The target, a PH (Pleckstrin Homology) domain-containing protein: MEFLITGLSSALIMIVVRRLNKENYFDRPELTFTDEGEFVRVRSTSYARFYKTKGRLIKKSHIVKIQKAGCLSIFYKSTFAIDISVHPKNRDKIFEQAKSLFKNAEPVEIDMTS

The starting binder, an antibody Fv: VH: QVQLQESGPGLVKPSETLSLTCTVSGFSASTASVHWVRQAPGKGLEWLGVILDDGDTYYNTPFTSRLTISVDTSKNQFSLKLSSVTAADTAVYYCARLEYYTIAHWGQGTLVTVSS VL: EIVLTQSPDFQSVTPKEKVTITCRASQSVSTYLHWYQQKPDQSPKLLIKHASTLVSGIPSRFSGSGSGTDFTLTINSLEAEDAATYYCQQTGGDTTTFGQGTKLEIK

Modelled complex:
């Protein structure tokens, strides 16, 4: 009895998790960037977005390159780099948002198949 | 054409301030980010901090209270000041410049010894 | 703080042999790991950037691989001038750090 109930609970959890992923419940791409004027607050992982952590405060003028490849990346003048992990279906939208936020940065697209 | 050259006193007394200058040529100090890295004798490389072309700085956490990095763009010079030095601050000090998002151009380094 | 641990600390090698040096990061640094060569009394020299990209002017016997936490520098057919200390550096965190170094000597 308990084994059967536990098995059904696991299956229901998986169905709910799949639906929530389809609806961007965990990825929450809208929380990736918060525009704060000279600064932008970046939540680079789905964990940071789901739990709405503080993220990382970045001065917009310090970013010199925005790259779309297998993932999104932003590059500092200082050699530091940050990967932005979003679901692939959201990547193009977040890349366009980054271009509008980091206007002095060079946008670069890399085809991972070439 | 790109060159960086560190200079300063070779000897500093404990508790005093270590002051170094990085003179650059082949690029303008107003257009580049410059890193400072040190290496204690027989030890590895230790990143100290960076100054950006807008004058903003990022410091390695252990040094935030003692380290000041600055630039004088009219002299094409960067400066490093490290206060309250001890023998542990004895090292070769390098300044280095970015090329293509990585640190590619290093000065020759200058040895600073902290000794009574 | 992201700690980089290199292995081995020291290796004595014969010319023309293949040499492999590893760098392990305490947290993922994606591909933002770089390799430097430093000969005695010289400044560091960048060899490999972003895990696997060979810097212009560096001999093709040098190569890099890895991502995340485990990275490898390989020297195919070691030459005498490759005797040096090698450092990995990560730039995928809030600060940059270097590994402790790997010293290569010629037998």
């Amino acid at each position: 009895m308990e084994f059967l109930i536990t098995g059904l609970s696991s299956a229901l959890i998986m169905i709910v998790v799949r639906r929530l992923n389809k609806e961007n419940y965990f990825d929450r791409p809208e929380l990736t960037f918060t525009d704060e004027g000279e600064f932008v607050r970046v939540r680079s992982t789905s964990y940071a977005r789901f739990y709405k952590t503080k993220g990382r405060l970045i001065k917009k003028s310090h970013i010199v390159k925005i790259q779309k490849a297998g993932c999104l990346s932003i590059f500092y003048k200082s050699t530091f780099a940050i990967d932005i992990s979003v679901h692939p279906k959201n990547r193009d939208k977040i890349f366009e948002q980054a271009k509008s936020l980091f206007k002095n940065a060079e946008p670069v697209e890399i085809d991972m198949t070439s | 054409q790109v060159q960086l050259q560190e200079s300063g006193p070779g000897l500093v007394k404990p508790s005093e301030t270590l002051s170094l200058t990085c003179t650059v040529s082949g690029f303008s100090a107003s257009t580049a980010s410059v890193h400072w890295v040190r290496q204690a004798p027989g030890k590895g490389l230790e990143w100290l901090g960076v100054i950006l072309d807008d004058g903003d700085t990022y410091y390695n956490t252990p040094f935030t209270s003692r380290l000041t990095i600055s630039v004088d763009t009219s002299k094409n010079q960067f400066s490093l000041k490290l206060s309250s030095v001890t023998a542990a601050d004895t090292a070769v000090y390098y300044c280095a410049r970015l090329e293509y998002y990585t640190i590619a151009h290093w000065g020759q380094g200058t040895l600073v010894t902290v000794s009574s | 703080e992201i700690v980089l641990t290199q292995s081995p600390d020291f290796q004595s090698v014969t010319p023309k042999e293949k040499v492999t040096i590893t760098c392990r990061a305490s947290q993922s640094v994606s591909t933002y790991l770089h390799w430097y060569q430093q000969k005695p009394d010289q400044s560091p020299k960048l060899l490999i950037k972003h895990a696997s990209t060979l810097v212009s002017g560096i001999p093709s016997r040098f190569s890099g691989s890895g991502s995340g936490t485990d990275f490898t520098l390989t020297i195919n057919s070691l030459e005498a001038e490759d005797a040096a200390t090698y450092y990995c550096q990560q730039t995928g965190g809030d600060t940059t750090t270097f590994g402790q170094g790997t010293k290569l000597e010629i037998k």

The site centres on the target's K77–S78 loop and the strand that follows, T79 to D83. Around them lie the basic side chains of R56, K59 and K65 and the rings of H62, F75 and Y76. The antibody's heavy chain covers the loop and reaches K59, H62 and K65, while its light chain runs along the strand and reaches R56. Numbering is sequential along each chain. Every structure and every effect on binding here is a computational prediction, not a measurement.

The first variant carries heavy-chain D54T, and predicted affinity falls far below that of the starting design. In CDR-H2, the aspartate forms a salt bridge with target K59 and a hydrogen bond to target H62. Threonine has no charge to offer the lysine, a plausible cause, although the variant cannot be placed reliably on the target.

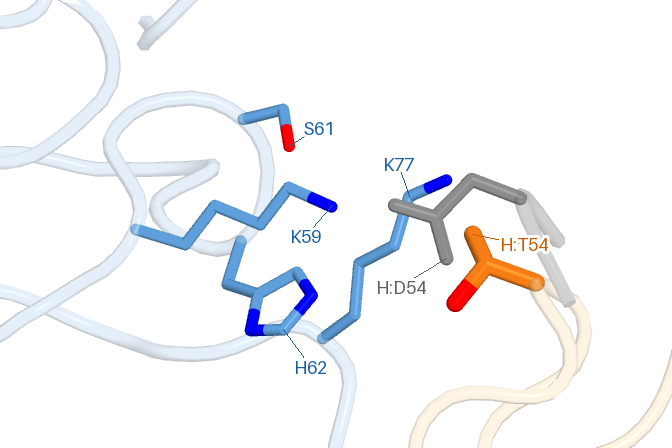
Heavy-chain D54T beside target K59, S61, H62 and K77, with the old side chain in gray, the new one in orange and the target residues in blue. Here and below, any dashes link polar atoms that lie close in one sampled model; the text follows the consensus of the predictions, so the two can differ.

With heavy-chain D54Q, predicted affinity also falls steeply. Glutamine can still form hydrogen bonds, but it is longer than aspartate and neutral, and no dependable binding geometry emerges. Polarity alone does not seem to replace the short acid.

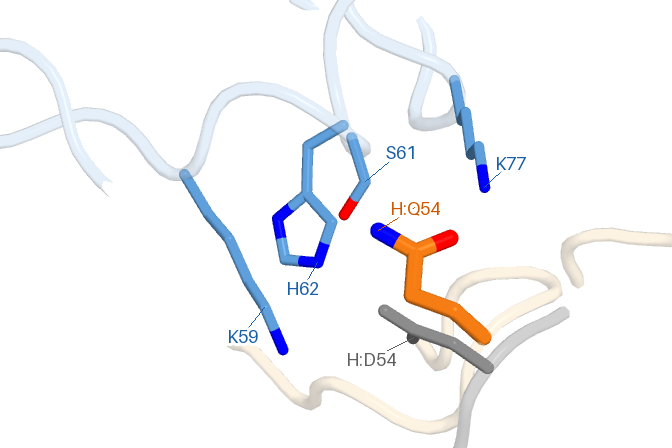
Heavy-chain D54Q, laid onto the earlier pose, near target K59, S61, H62 and K77.

Heavy-chain L52R/D54N/L98E brings a large fall in predicted affinity. L52 normally lies against target H62, K77 and S78, and L98 against target S78 and T79. The variant puts charges in both places and neutralises position 54. Arginine may be unwelcome near the target's lysines, but the complex is uncertain and no single swap can be blamed. The starting design remains the current lead.

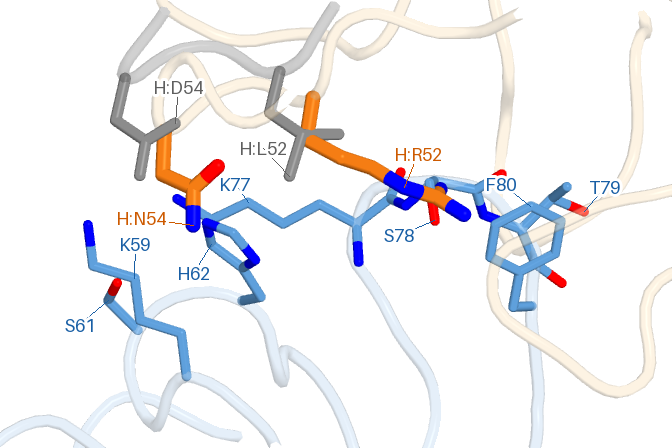
Heavy-chain L52R/D54N, laid onto the earlier pose, with target K59, S61, H62 and K77 to F80.

Heavy-chain S33N, in CDR-H1, makes predicted affinity rise. Asparagine keeps the serine's hydrogen bond to the backbone of target K77 and also rests against that residue. The closer fit apparently outweighs losses elsewhere, where heavy-chain H35 and V50 give up contacts with target S78 and heavy-chain Y101 leaves target F75. This variant becomes the current lead.

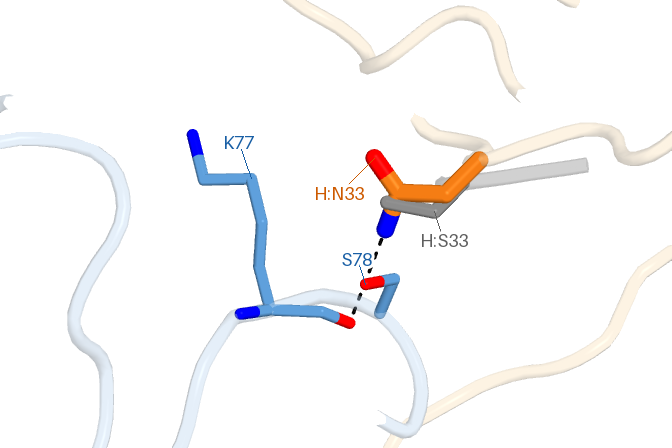
Heavy-chain S33N next to target K77 and S78.

On adding light-chain G92Y, predicted affinity rises sharply. The CDR-L3 glycine only grazes target A81, whereas tyrosine lies against target I82 and hydrogen-bonds to the backbone of target D83. An exposed strand offers both nonpolar side chains and polar backbone groups, and tyrosine is equipped to use both. The swap is carried forward.

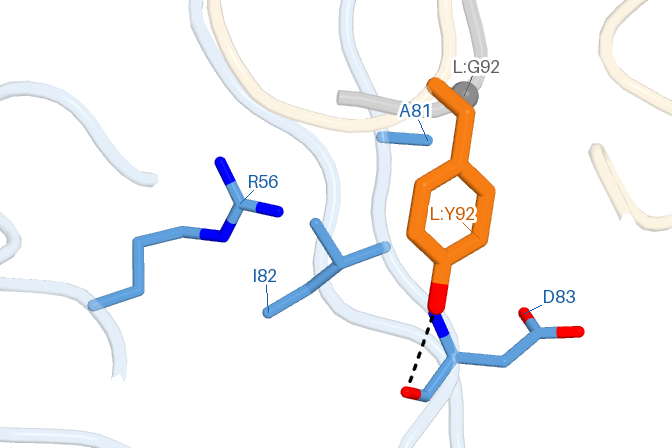
Light-chain G92Y with target R56, A81, I82 and D83.

The next variant is light-chain T91D/Y92G/T96S, for which predicted affinity falls a long way. Glycine surrenders the tyrosine's contacts, and serine, a methyl group short of threonine, scarcely reaches target F80. Aspartate at 91 keeps the backbone pairing with target A81 and hydrogen-bonds to target T79, but no longer packs against it. Thinner packing along the strand probably explains the result, despite a salt bridge regained between heavy-chain D54 and target K59.

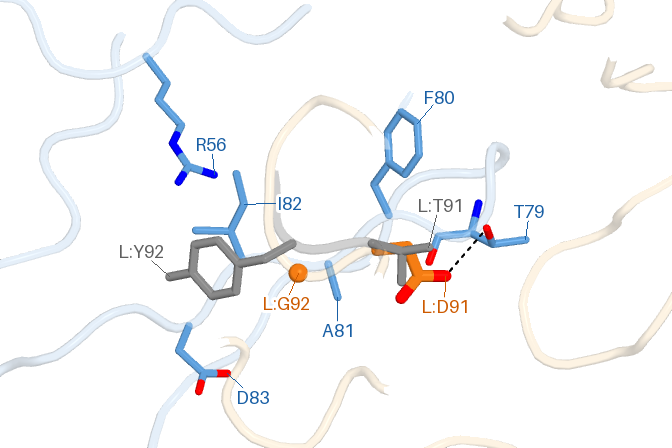
Light-chain T91D/Y92G alongside target R56 and T79 to D83.

Heavy-chain L98T/Y101E comes together with light-chain D94E, and predicted affinity rises. In CDR-H3, T98 sits against target T79 where the leucine had been making a backbone hydrogen bond to target S78, and E101 turns simple packing against target K65 into a salt bridge. Light-chain E94, one methylene longer than aspartate, keeps the salt bridge to target R56, now lies along that arginine and adds a hydrogen bond to target Y76. Better charge pairing is a likely explanation, though the credit cannot be divided. All three swaps enter the current lead.

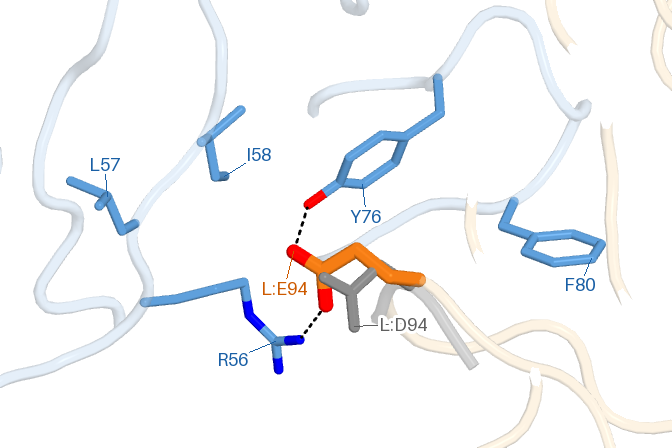
Light-chain D94E among target R56, L57, I58, Y76 and F80.

Light-chain S30Y produces a steep fall in predicted affinity. The small CDR-L1 serine hydrogen-bonds to target D83. Tyrosine instead reaches target A69, I110 and M112 and bonds to the backbone of target G70. These new contacts apparently cannot make up for leaving D83, so touching more of the target need not help.

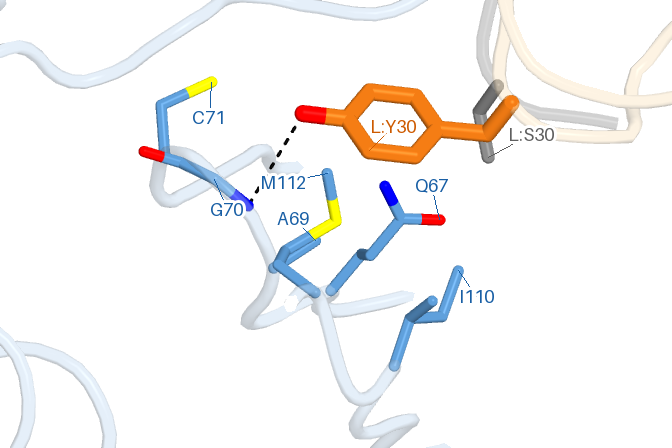
Light-chain S30Y, with the earlier binder laid onto the new pose, near target A69, G70, I110 and M112.

When heavy-chain T98E is combined with light-chain T91A/E94N, predicted affinity falls. E98 gains hydrogen bonds to target S78 and T79, but heavy-chain N33 and H35 lose contacts with the target loop. In the light chain, alanine keeps the backbone pairing while trading target F80 for T79, and asparagine retains only packing against target Y76. The lost salt bridge to target R56 is one reasonable suspect among several.

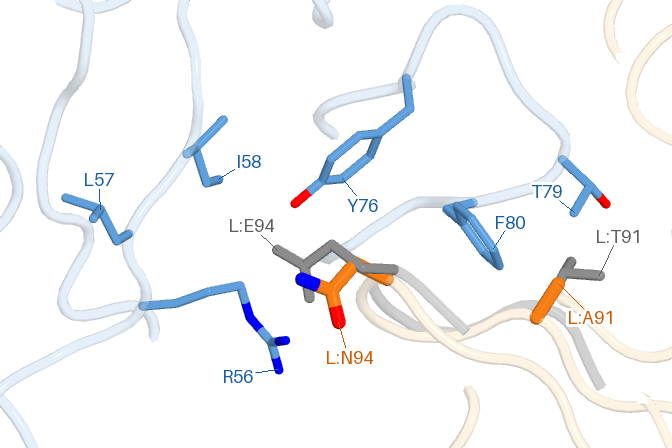
Light-chain T91A/E94N with target R56, Y76, T79 and F80.

Light-chain E94M changes that position alone, and predicted affinity again falls. Methionine has comparable reach and still meets target Y76, but the hydrogen bond to it and the salt bridge to target R56 are gone. Length without the carboxylate appears insufficient.

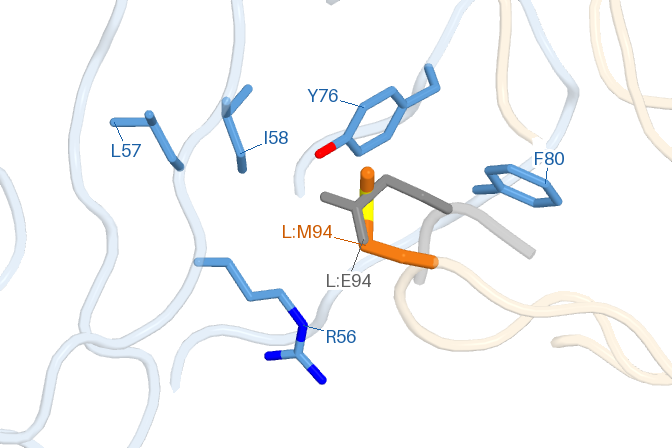
Light-chain E94M amid target R56, L57, I58, Y76 and F80.

For heavy-chain E101Y/T102V with light-chain E94D, predicted affinity falls. Tyrosine spreads over target V64, K65 and F75 at the cost of the salt bridge, and valine, like threonine, hardly meets target T79. The shorter light-chain aspartate now only brushes target R56 and Y76. The result is consistent with a preference for the glutamates, without isolating either.

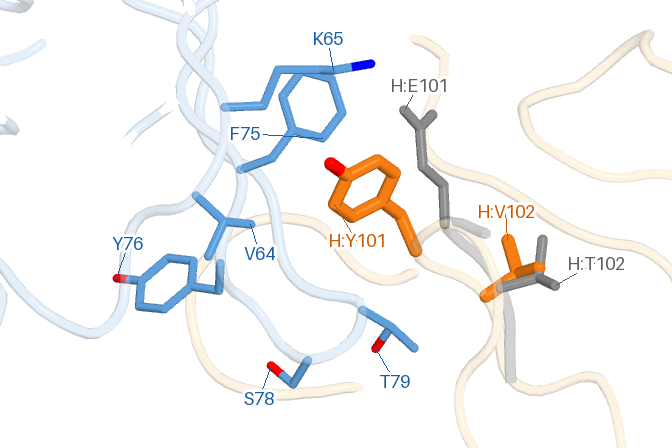
Heavy-chain E101Y/T102V near target V64, K65, F75 and T79.

With light-chain Y32H, the fall in predicted affinity is large. This CDR-L1 tyrosine hydrogen-bonds to target S73 and D83 while nestling against target F75, A81 and D83. Histidine preserves only the bond to D83. Its smaller ring seems unable to span this mixed polar and nonpolar patch.

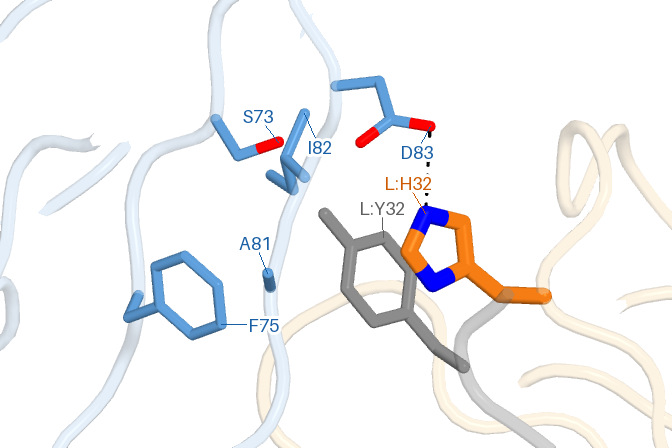
Light-chain Y32H facing target S73, F75, A81, I82 and D83.

Heavy-chain I103K lowers predicted affinity. The isoleucine sits at the fringe of target T79 and F80, and lysine finds no lasting partner on the target. Heavy-chain H35 also loses its packing against target F80, which suggests that the isoleucine helps indirectly, by supporting its neighbours.

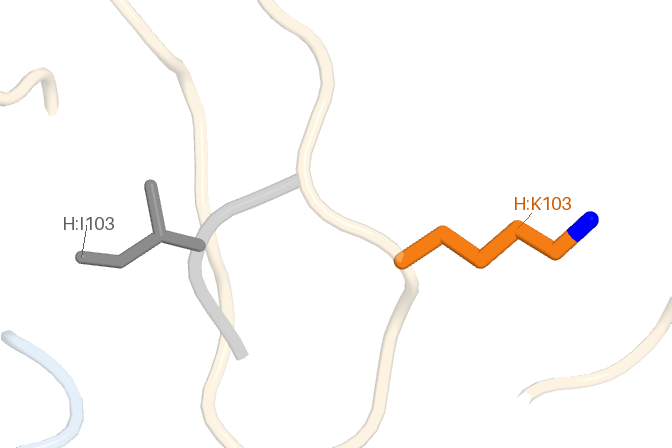
Heavy-chain I103K, with the earlier binder laid onto the new pose and no target residue near enough to draw.

After the light-chain swap G93K, predicted affinity falls. The backbone hydrogen bond with target A81 survives, but the new side chain brings a positive charge close to target R56, and light-chain Y92 loses its hold on target I82 and D83. Repulsion and crowding may both contribute, and added packing by heavy-chain E101 does not compensate.

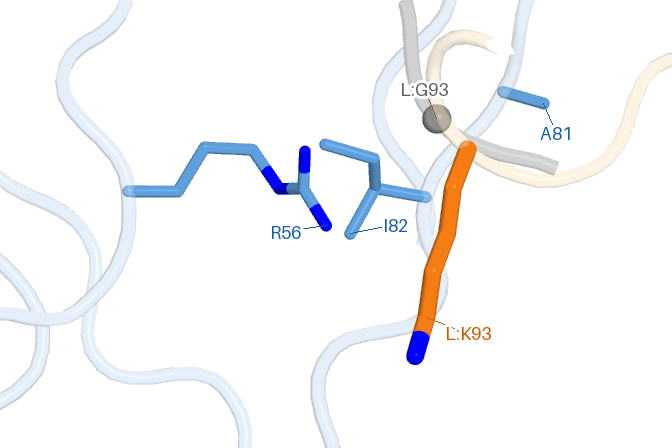
Light-chain G93K beside target R56, A81 and I82.

Light-chain T96F sends predicted affinity sharply down. Threonine rests against target F80, as do heavy-chain H35 and W47 and light-chain T91. There may be no room for another ring, though the modelled complex is too uncertain to show a clash.

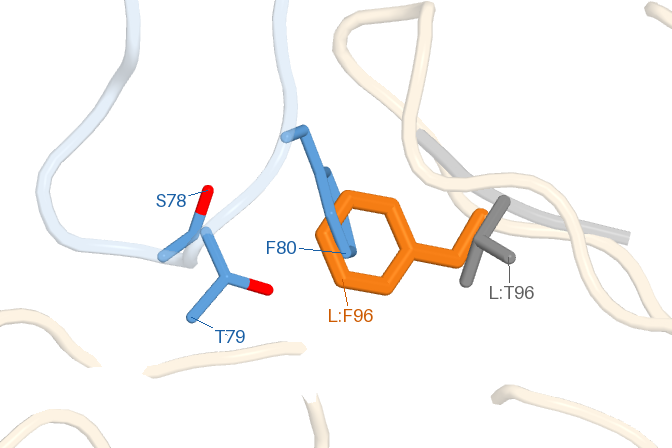
Light-chain T96F, laid onto the earlier pose, with target S78, T79 and F80.

In the heavy-chain T102H variant, predicted affinity falls. Both residues make only glancing contact with target T79, and heavy-chain D54 even regains its salt bridge to target K59. The contacts do not explain this result.

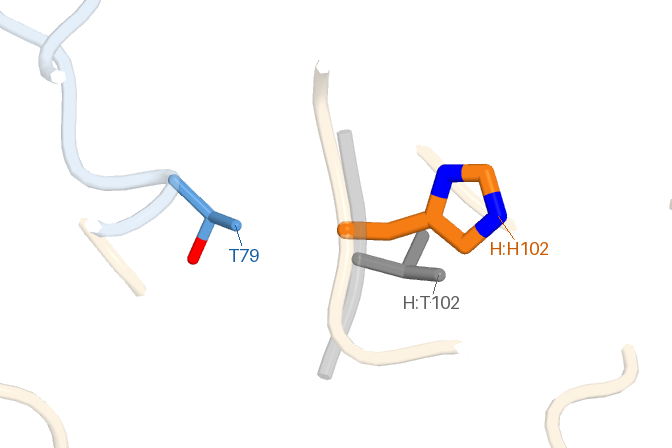
Heavy-chain T102H near target T79.

The best design overall carries heavy-chain S33N/L98T/Y101E and light-chain G92Y/D94E. Its interface is modelled with confidence, and its predicted affinity is far above that of the start.

Its sequence: VH: QVQLQESGPGLVKPSETLSLTCTVSGFSASTANVHWVRQAPGKGLEWLGVILDDGDTYYNTPFTSRLTISVDTSKNQFSLKLSSVTAADTAVYYCARTEYETIAHWGQGTLVTVSS VL: EIVLTQSPDFQSVTPKEKVTITCRASQSVSTYLHWYQQKPDQSPKLLIKHASTLVSGIPSRFSGSGSGTDFTLTINSLEAEDAATYYCQQTYGETTTFGQGTKLEIK

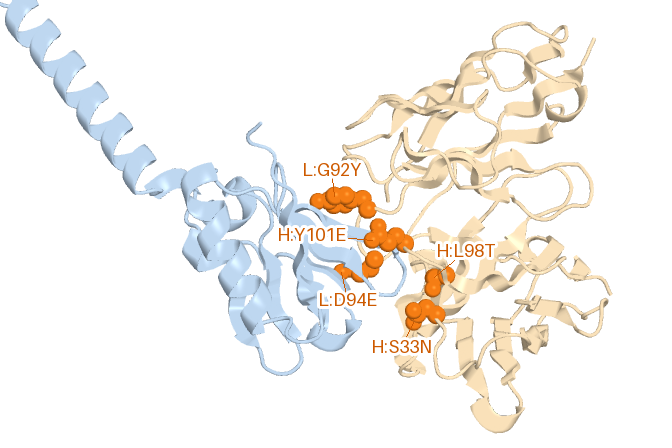
The whole final complex, with the target in pale blue, the binder in pale orange and the side chains that differ from the start as orange spheres.

The predictions favor a binder that covers the target's T79–D83 strand with tyrosines at light-chain 32 and 92 and keeps the nearby light-chain residues compact: serine at 30 for target D83, glycine at 93 beside target A81, and threonines at 91 and 96 against target F80. At the target loop, they favor asparagine at heavy-chain 33, in a setting that includes heavy-chain L52 and T98.

The target's basic residues appear best met by acids, with glutamate at light-chain 94 for R56 and, on the evidence of combined swaps, at heavy-chain 101 for K65. Aspartate is favored at heavy-chain 54, although its salt bridge to target K59 comes and goes and is absent from the final model. The changes to avoid are neutralising these acids, placing a positive charge beside target R56, adding bulky rings at light-chain 30 or 96, and shrinking the ring at light-chain 32. Heavy-chain T102 and I103 are also best kept, even though they hardly meet the target.